User: A cysteine sits on a strand of this acylphosphatase from Oscillospiraceae, right where an antibody Fv is modelled to dock.

The target is MPAASFLKDVYKIMRYRVKVTGMVQGVGFRYYVSQSAANLGLTGWVKNQWDASVSLEVQGSACKLEQFLKEVQYGNAFAQVDALDCKKIAEQPGESRFEIIR

The starting Fv is VH: EVQLQQSGAELVRPGALVKLSCKASGFTFTKSDMHWVKQRPEQGLEWIGRISSNKVLRIYDPKFQGKASITADTSSNTAYLQLSSLTSEDTAVYYCARDQKTDSVYTMLYWGQGTSVTVSS VL: DIQMTQSPASLSVSVGETVTITCRASENIGLLLAWYQQKQGKSPQLLVYAASKLADGVPSRFSGSGSGTQYSLKINSLQSEDFGNYYCQHFLPWDPITFGGGTKLEIK

The two are predicted to dock like this:
């Protein structure tokens, strides 16, 4: 963490669009992601894509997002995560859940 | 001494693709990211994105998604910037820079010499 | 995105003068601000980090200050080697990094 004078970033609400590539479909990965997000109090969604990637949007505090991205990179026992491509996107007000989208 | 050596100048046609490289040598800090920065002629600095030291996490400025792809080869200590569908707006000098954590903050302390890309019709 | 508004865009000054360059962030960046110098044809070089701390080897005539959204770089007793371009930059870990528009410092 940066010095204590930077505490505002810990509480700033942010939203990221993330594309996950690797061996990430058919291995329980979306469930793993959704549980990680829920445990961290993050909202958003996760979806398999036709190109074998997994897409997600995730929203919450910067420090919780940092932890979430570490957990996604690690993956579950069956997934192999090769890359996470992230970009910041606009917040979605009123979002209260993290959902798996089919 | 930490050094970042970038690949040579590129003269390319519109619509083409180019892949630039940036090789790090010397002592490097663990958990530092490699950044790519664009500078058009007579203009300022524009951050493109960064890649984590384990090459998995890649964060882009939204303006460059679809244009830029950042990768790395950890065995050769080399980062790459790929630019696709080139236009005249892509004519610029591209820098790699490695961050460093000093006094609990990150800065871009180490910079490559820059690679000039000229897109001409 | 956090926007960095840097002023002035250019200055024409004489050796020995004192100059101040300012940088305004669109939101509080909590001292996570750096200043870079770029001479013609060269890559940027770090001058100041954490708003006020000098990078190694930077002469003491350079100083940074500020907090919140307002930051300044001051160069006392300007030397001939100080002419060039100056950029502020924020580095909030989870935001896209942005630079100020730059300040061109020229010999009068």
């Amino acid at each position: 963490m940066p010095a204590a004078s930077f505490l505002k970033d810990v509480y700033k609400i942010m939203r990221y669009r993330v594309k996950v590539t690797g061996m990430v479909q058919g291995v329980g990965f979306r469930y793993y992601v959704s549980q990680s997000a829920a445990n961290l109090g993050l909202t958003g969604w996760v979806k398999n894509q036709w190109d074998a990637s997994v897409s997600l949007e995730v929203q919450g505090s910067a420090c919780k997002l940092e932890q979430f991205l570490k957990e996604v990179q690690y993956g579950n026992a069956f997934a192999q995560v090769d890359a996470l491509d992230c970009k910041k996107i606009a917040e979605q007000p009123g979002e209260s859940r993290f959902e798996i989208i089919r | 001494e930490v050094q970042l050596q970038q690949s040579g100048a590129e003269l390319v046609r519109p619509g083409a693709l180019v892949k630039l490289s940036c090789k790090a040598s010397g002592f490097t800090f663990t958990k530092s990211d490699m950044h790519w920065v664009k500078q058009r002629p007579e203009q300022g600095l524009e951050w493109i994105g960064r890649i984590s030291s384990n090459k998995v996490l890649r964060i882009y400025d939204p303006k460059f998604q679809g244009k830029a792809s950042i990768t790395a080869d950890t065995s050769s200590n080399t980062a790459y910037l790929q630019l696709s569908s080139l236009t005249s707006e892509d004519t610029a000098v591209y820098y790699c820079a490695r961050d460093q954590k000093t006094d609990s903050v990150y800065t871009m302390l180490y910079w490559g010499q820059g690679t000039s890309v000229t897109v001409s019709s | 995105d956090i926007q960095m508004t840097q002023s002035p865009a250019s200055l024409s000054v004489s050796v020995g003068e004192t100059v101040t360059i300012t940088c305004r962030a669109s939101e509080n960046i909590g001292l996570l601000l750096a200043w870079y110098q770029q001479k013609q044809g060269k890559s940027p070089q770090l001058l100041v980090y954490a708003a006020s701390k000098l990078a190694d080897g930077v002469p003491s005539r350079f100083s940074g200050s500020g907090s919140g959204t307002q930051y300044s770089l001051k160069i006392n007793s300007l030397q001939s080697e100080d002419f060039g371009n100056y950029y502020c930059q924020h580095f909030l870990p989870w935001d896209p990094i942005t630079f100020g528009g730059g300040t061109k410092l020229e010999i009068k």

How do they meet?

Advisor: Numbering sequentially along each chain, that cysteine is the target's C86. The heavy-chain CDR-H2 region pairs backbone to backbone with it and L84, while light-chain CDR-L3 reaches the target's M14, Y16 and a nearby helix. Every structure and binding effect here comes from computation, not measurement.

User: The first candidate has heavy-chain V56I and light-chain L31Q. What happens?

Advisor: V56 rests against the target's Q73 and A83 and hydrogen-bonds to the L84 backbone; L31 has no lasting contact. Computed binding goes up, and both mutations enter the running best. I56 keeps those contacts and adds the target's D82, while Q31 stays clear. The extra methyl group plausibly improves the fit, though the mutations are not separated.

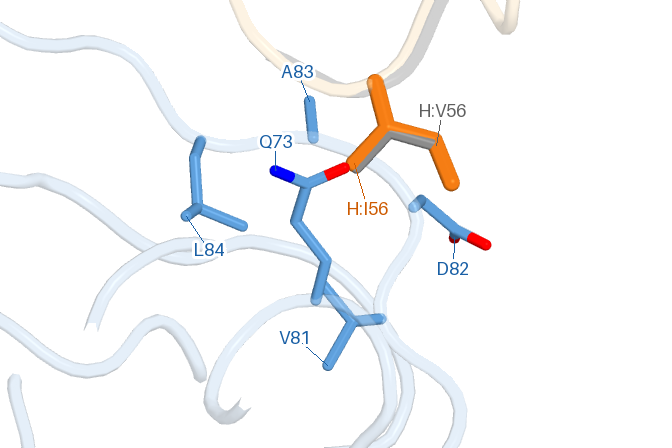
Heavy-chain V56I beside target Q73, D82, A83 and L84, with the old side chain gray, the new one orange and target residues blue. Each close-up shows one of several predicted models, with close polar atoms joined by dashes; only those that persist from model to model count as bonds in the text.

User: What about light-chain L92A?

Advisor: L92 only grazes the target's D9. This candidate is less likely to bind, by the model. A92 brushes the target's Y11, and heavy-chain I56 loses D82. Such faint local contacts explain little, and leucine stays.

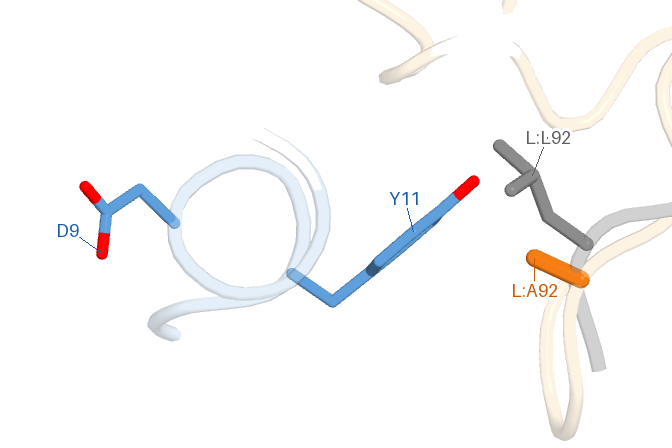
Light-chain L92A with target D9 and Y11.

User: And light-chain L32Y with W94M?

Advisor: L32 lies against the target's F6. W94 touches its M14, A62 and E66, with a backbone hydrogen bond to Y16. Computed binding rises, so both are carried forward. The pose shifts: Y32 meets target L7 and V10, and M94 adds packing on Y16 and L69. Heavy-chain I59 also gains target C86, and light-chain L92 gains V10. Flexible methionine may settle between strand and helix better than a rigid ring, but the tyrosine could matter as much.

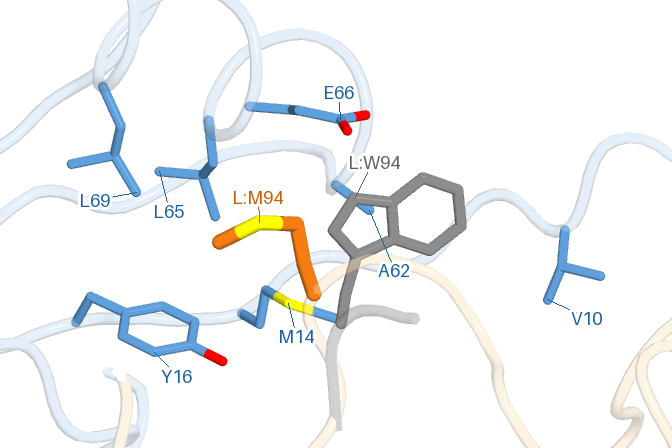
Light-chain W94M among target M14, Y16, A62, E66 and L69.

User: How do heavy-chain N54T and I59L fare?

Advisor: N54 hydrogen-bonds to the target's Q73, and I59 sits against C86. Computed binding drops sharply, and neither is kept. T54 retains the bond, and L59 even adds target Y16, so the contacts don't account for the fall.

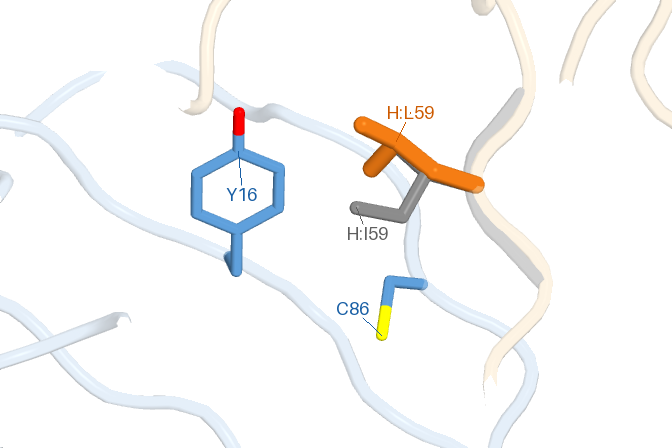
Heavy-chain I59L near target Y16 and C86.

User: What comes of heavy-chain R58H with light-chain E27D?

Advisor: Both old residues form salt bridges, R58 with the target's D85 and E27 with its K12. R58 also makes backbone hydrogen bonds to L84 and C86. By the model, the candidate is far less likely to bind. H58 keeps the backbone pairing but offers D85 only a hydrogen bond, and the shorter D27 scarcely reaches K12. Light-chain M94 also loses target M14 and A62. Giving up both charge pairs is a likely cause.

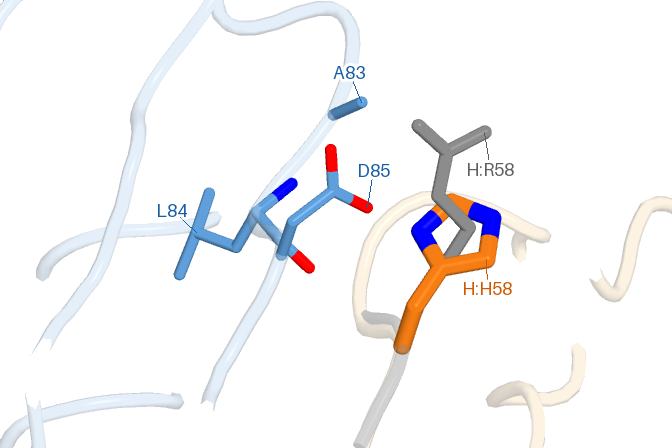
Heavy-chain R58H beside target A83, L84 and D85.

User: Suppose we take heavy-chain S104G and light-chain M94F?

Advisor: S104 has no stable contact, while M94 nestles among the target's M14, Y16, A62, E66 and L69. Computed binding goes down steeply. G104 remains unengaged, and F94 keeps everything except A62. The ring may fit less well, or glycine may loosen CDR-H3.

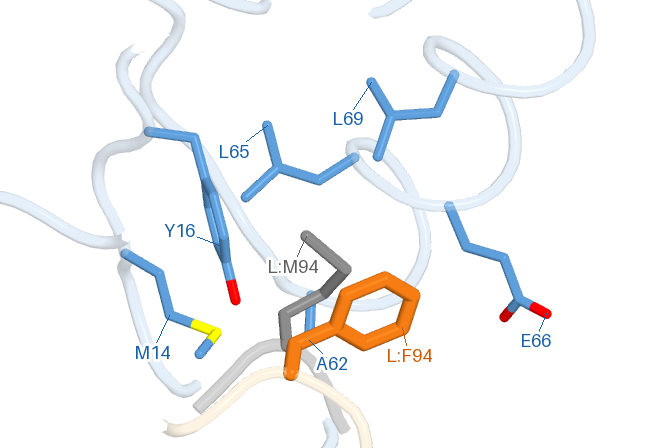
Light-chain M94F among target M14, Y16, A62, E66 and L69.

User: What of heavy-chain I59A and light-chain Q31L?

Advisor: I59 leans on the target's C86, and Q31 now skims L7. The model makes this candidate less likely to bind. A59 hardly reaches C86, and L31 has no steady partner. Heavy-chain L57 moves from target L84 to Q73 and C86, and heavy-chain Y60 loses its backbone bond to C86. Alanine may leave too little bulk to steady the strand pairing.

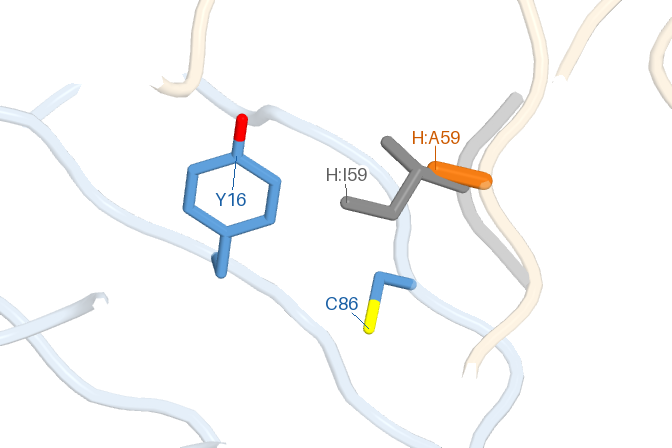
Heavy-chain I59A near target Y16 and C86.

User: Does heavy-chain S52T with light-chain L92K change anything?

Advisor: S52 has no regular partner, and L92 touches the target's V10. Computed binding stays about level, so the running best stands. T52 grazes target Q73, and K92 puts a like charge near K12. Light-chain Y32 and M94 lose target V10 and L69, respectively. This edge of the interface seems tolerant.

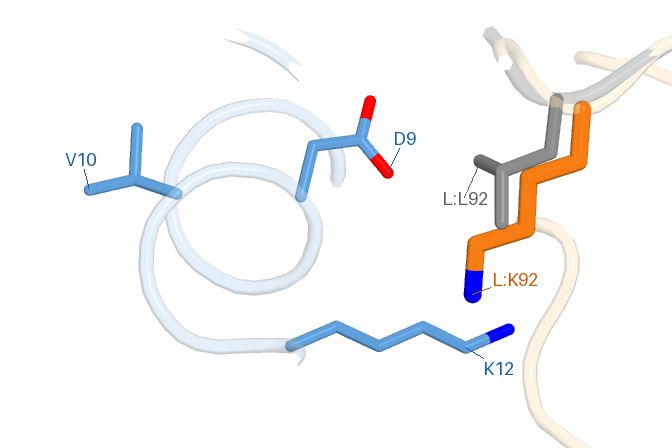
Light-chain L92K with target D9, V10 and K12.

User: How about heavy-chain S52R and R58K?

Advisor: S52 is free of the target, while R58 pairs with the strand and bridges to its D85. There is a large fall in computed binding. R52 finds no partner, and K58 keeps the backbone bonds but loses the salt bridge. Positive charge alone may not replace arginine's reach and forked tip, although crowding by R52 could contribute.

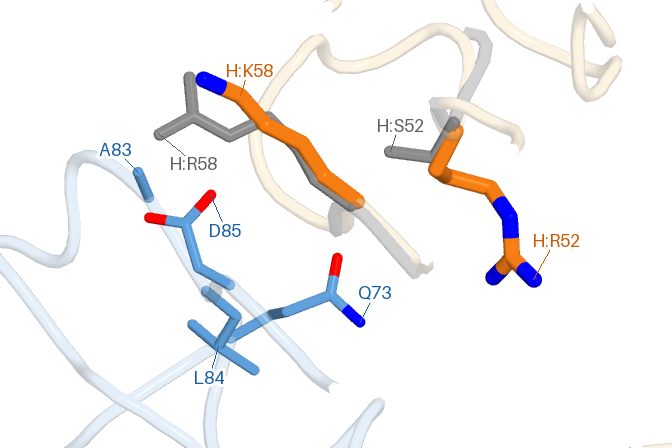
Heavy-chain R58K and S52R near target Q73, A83, L84 and D85.

User: And heavy-chain I56W with R58Q?

Advisor: I56 covers the target's Q73, D82 and A83, and both old residues bond to the L84 backbone, with R58 also holding D85 and C86. This one is much less likely to bind, by the model. No reliable pose emerges, so new contacts cannot be read. A bulky ring and a lost charge are both plausible causes.

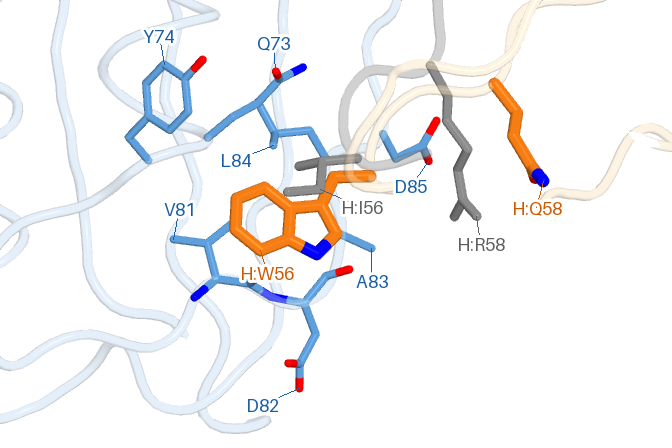
Heavy-chain I56W and R58Q with target Q73, D82, A83, L84 and D85.

User: What do heavy-chain I56F and light-chain G30L do?

Advisor: I56 has those same contacts, and G30 lightly touches the target's L7, K8 and V10. Computed binding goes down. F56 loses target A83, while L30 lies against K8 and D9. The light chain also gives up packing on V10 and L69. Position 56 may suit a compact branched side chain, or replacing glycine may disturb CDR-L1.

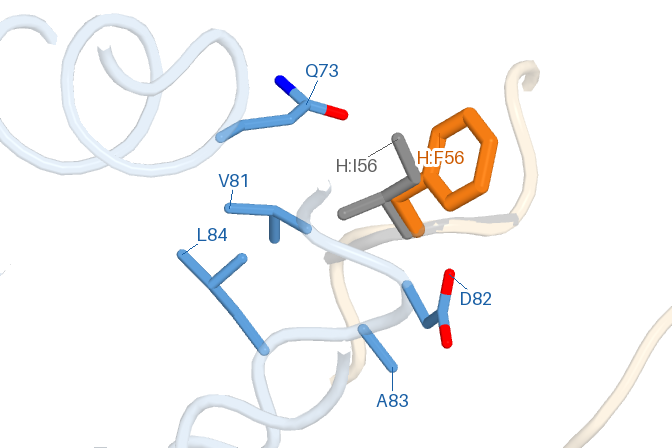
Heavy-chain I56F beside target Q73, D82, A83 and L84.

User: What happens with heavy-chain V105E?

Advisor: V105 rests on the target's L7. Computed binding is essentially unchanged, and valine stays. E105 makes no lasting contact, while light-chain Y32 loses target V10 and E27 packs against K12. The valine's contact with L7 appears dispensable.

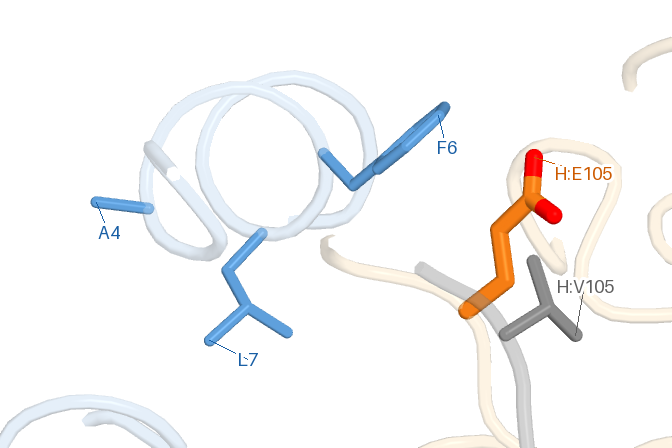
Heavy-chain V105E near target A4, F6 and L7.

User: And heavy-chain R58H, paired with light-chain P96W?

Advisor: R58 holds its salt bridge to the target's D85, and P96 lies against K88. The candidate is far less likely to bind, by the model. H58 touches target A83 and D85 and hydrogen-bonds to D85 and the strand backbone, while W96 still meets K88. These contacts may not make up for the charge pair, though losing proline could also reshape CDR-L3.

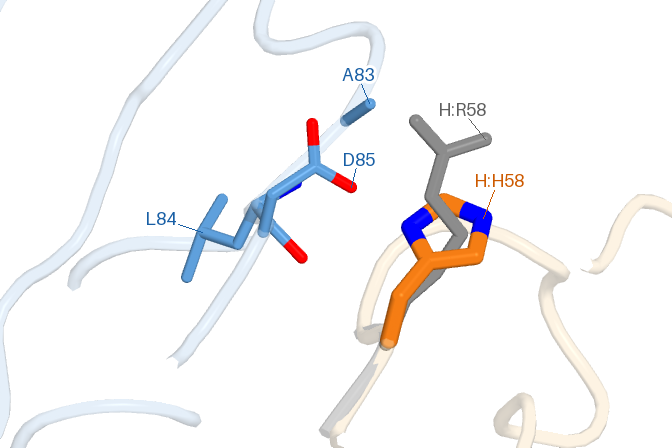
Heavy-chain R58H beside target A83, L84 and D85.

User: How does heavy-chain L57I fare?

Advisor: L57 sits against the target's L84. Computed binding goes up, and this becomes the running best. I57 instead meets L69 and Q73 on the target's helix. Heavy-chain Q65 gains a hydrogen bond to target K87, although the light chain loses some packing on V10 and L69. The gain belongs to this one mutation, perhaps because isoleucine's branching favors a strand conformation while presenting a nonpolar surface to the helix.

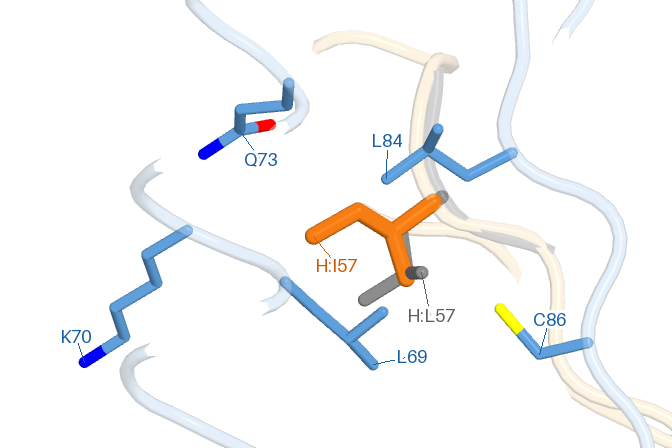
Heavy-chain L57I among target L69, Q73, L84 and C86.

User: What does light-chain L92A do in this background?

Advisor: L92 now packs against the target's V10. By the model, binding is about as likely as before, and the mutation is not kept. A92 meets target K8, light-chain D95 gains a salt bridge to K8, and M94 regains L69, while Y32 loses L7. These exchanges may cancel out. The same mutation lowers computed binding in the earlier background, so context matters.

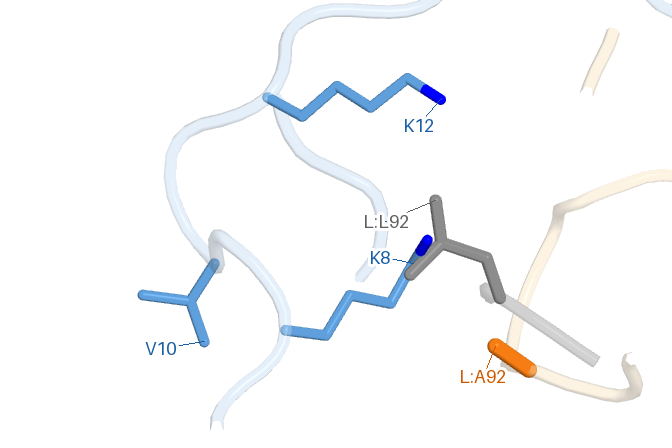
Light-chain L92A with target K8, V10 and K12.

User: What about light-chain N28M and K53Y?

Advisor: N28 just brushes the target's V10, and K53 has no steady contact. Computed binding holds roughly steady, so neither is retained. M28 still only skims V10. Y53 reaches target P2 and F6, and light-chain Y49 reaches M1. The target's N-terminus may be too mobile to reward extra packing.

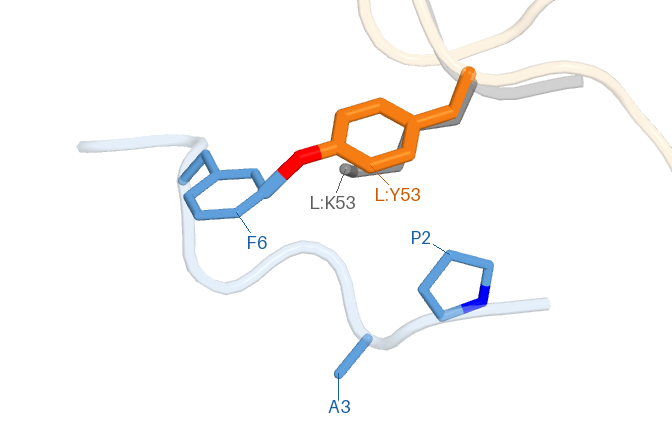
Light-chain K53Y near target P2, A3 and F6.

User: And heavy-chain I57F?

Advisor: I57 touches the target's L69 and Q73. Computed binding goes down by a wide margin. F57 contacts L69, L84 and C86, but heavy-chain Y60 loses its backbone bond to C86 and Q65 its bond to K87. Light-chain M94 also loses target M14. Despite some new packing elsewhere, the ring probably wedges the paired strands apart.

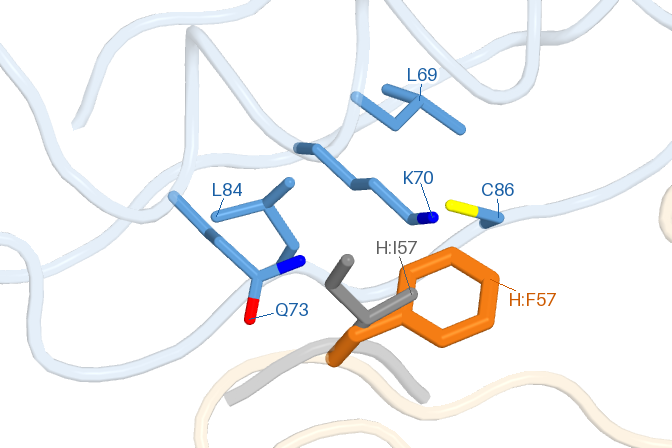
Heavy-chain I57F among target L69, Q73, L84 and C86.

User: What comes of heavy-chain R58Y and light-chain G30Y?

Advisor: R58 pairs with the target's strand and D85, while G30 grazes L7 and V10. By the model, binding becomes much less likely. Y58 keeps the backbone bonds and touches target A83 but forms no salt bridge, and Y30 barely reaches L7. Heavy-chain Q65 loses its bond to target K87. The missing charge pair is again a likely cause, with the second mutation clouding the attribution.

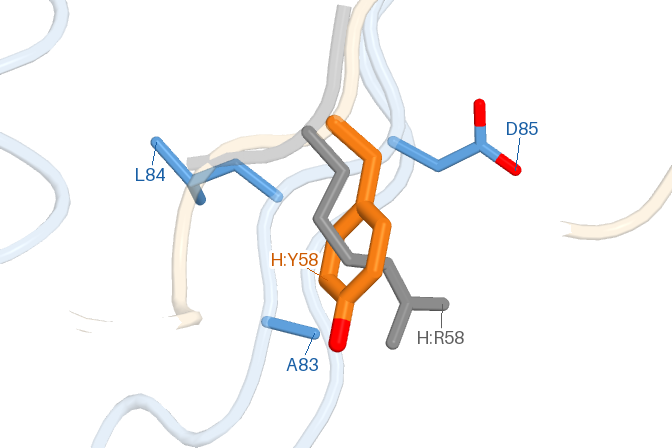
Heavy-chain R58Y beside target A83, L84 and D85.

User: Which design is best overall?

Advisor: The one carrying heavy-chain V56I and L57I with light-chain L31Q, L32Y and W94M. Its computed binding is far above that of the start, and its interface is predicted with confidence.

Its sequence is VH: EVQLQQSGAELVRPGALVKLSCKASGFTFTKSDMHWVKQRPEQGLEWIGRISSNKIIRIYDPKFQGKASITADTSSNTAYLQLSSLTSEDTAVYYCARDQKTDSVYTMLYWGQGTSVTVSS VL: DIQMTQSPASLSVSVGETVTITCRASENIGQYLAWYQQKQGKSPQLLVYAASKLADGVPSRFSGSGSGTQYSLKINSLQSEDFGNYYCQHFLPMDPITFGGGTKLEIK

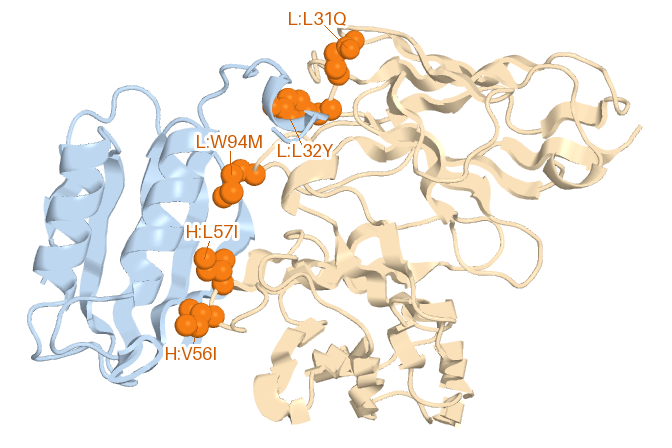
The whole final complex, with the target pale blue, the binder pale orange and side chains that differ from the start as orange spheres.

User: So what does this target want from a binder?

Advisor: The predictions favor heavy-chain residues 56 to 60 lying along the target's strand, with backbone hydrogen bonds to L84 and C86. They favor isoleucine at 56, 57 and 59, most clearly at 57, and arginine at 58 facing target D85. Every candidate replacing that arginine loses heavily in computed binding, though each has a second mutation.

On the light chain, they favor methionine at 94 between the target's M14, Y16 and helix, together with tyrosine at 32 against L7. Acidic residues at 27 and 95 complement target K12, with D95 also reaching K88.

They argue against aromatic rings at heavy-chain 57 and, less certainly, at heavy-chain 56 and light-chain 94. Extra packing on the target's N-terminus brings no predicted gain, and is no substitute for preserving the strand pairing and its salt bridge.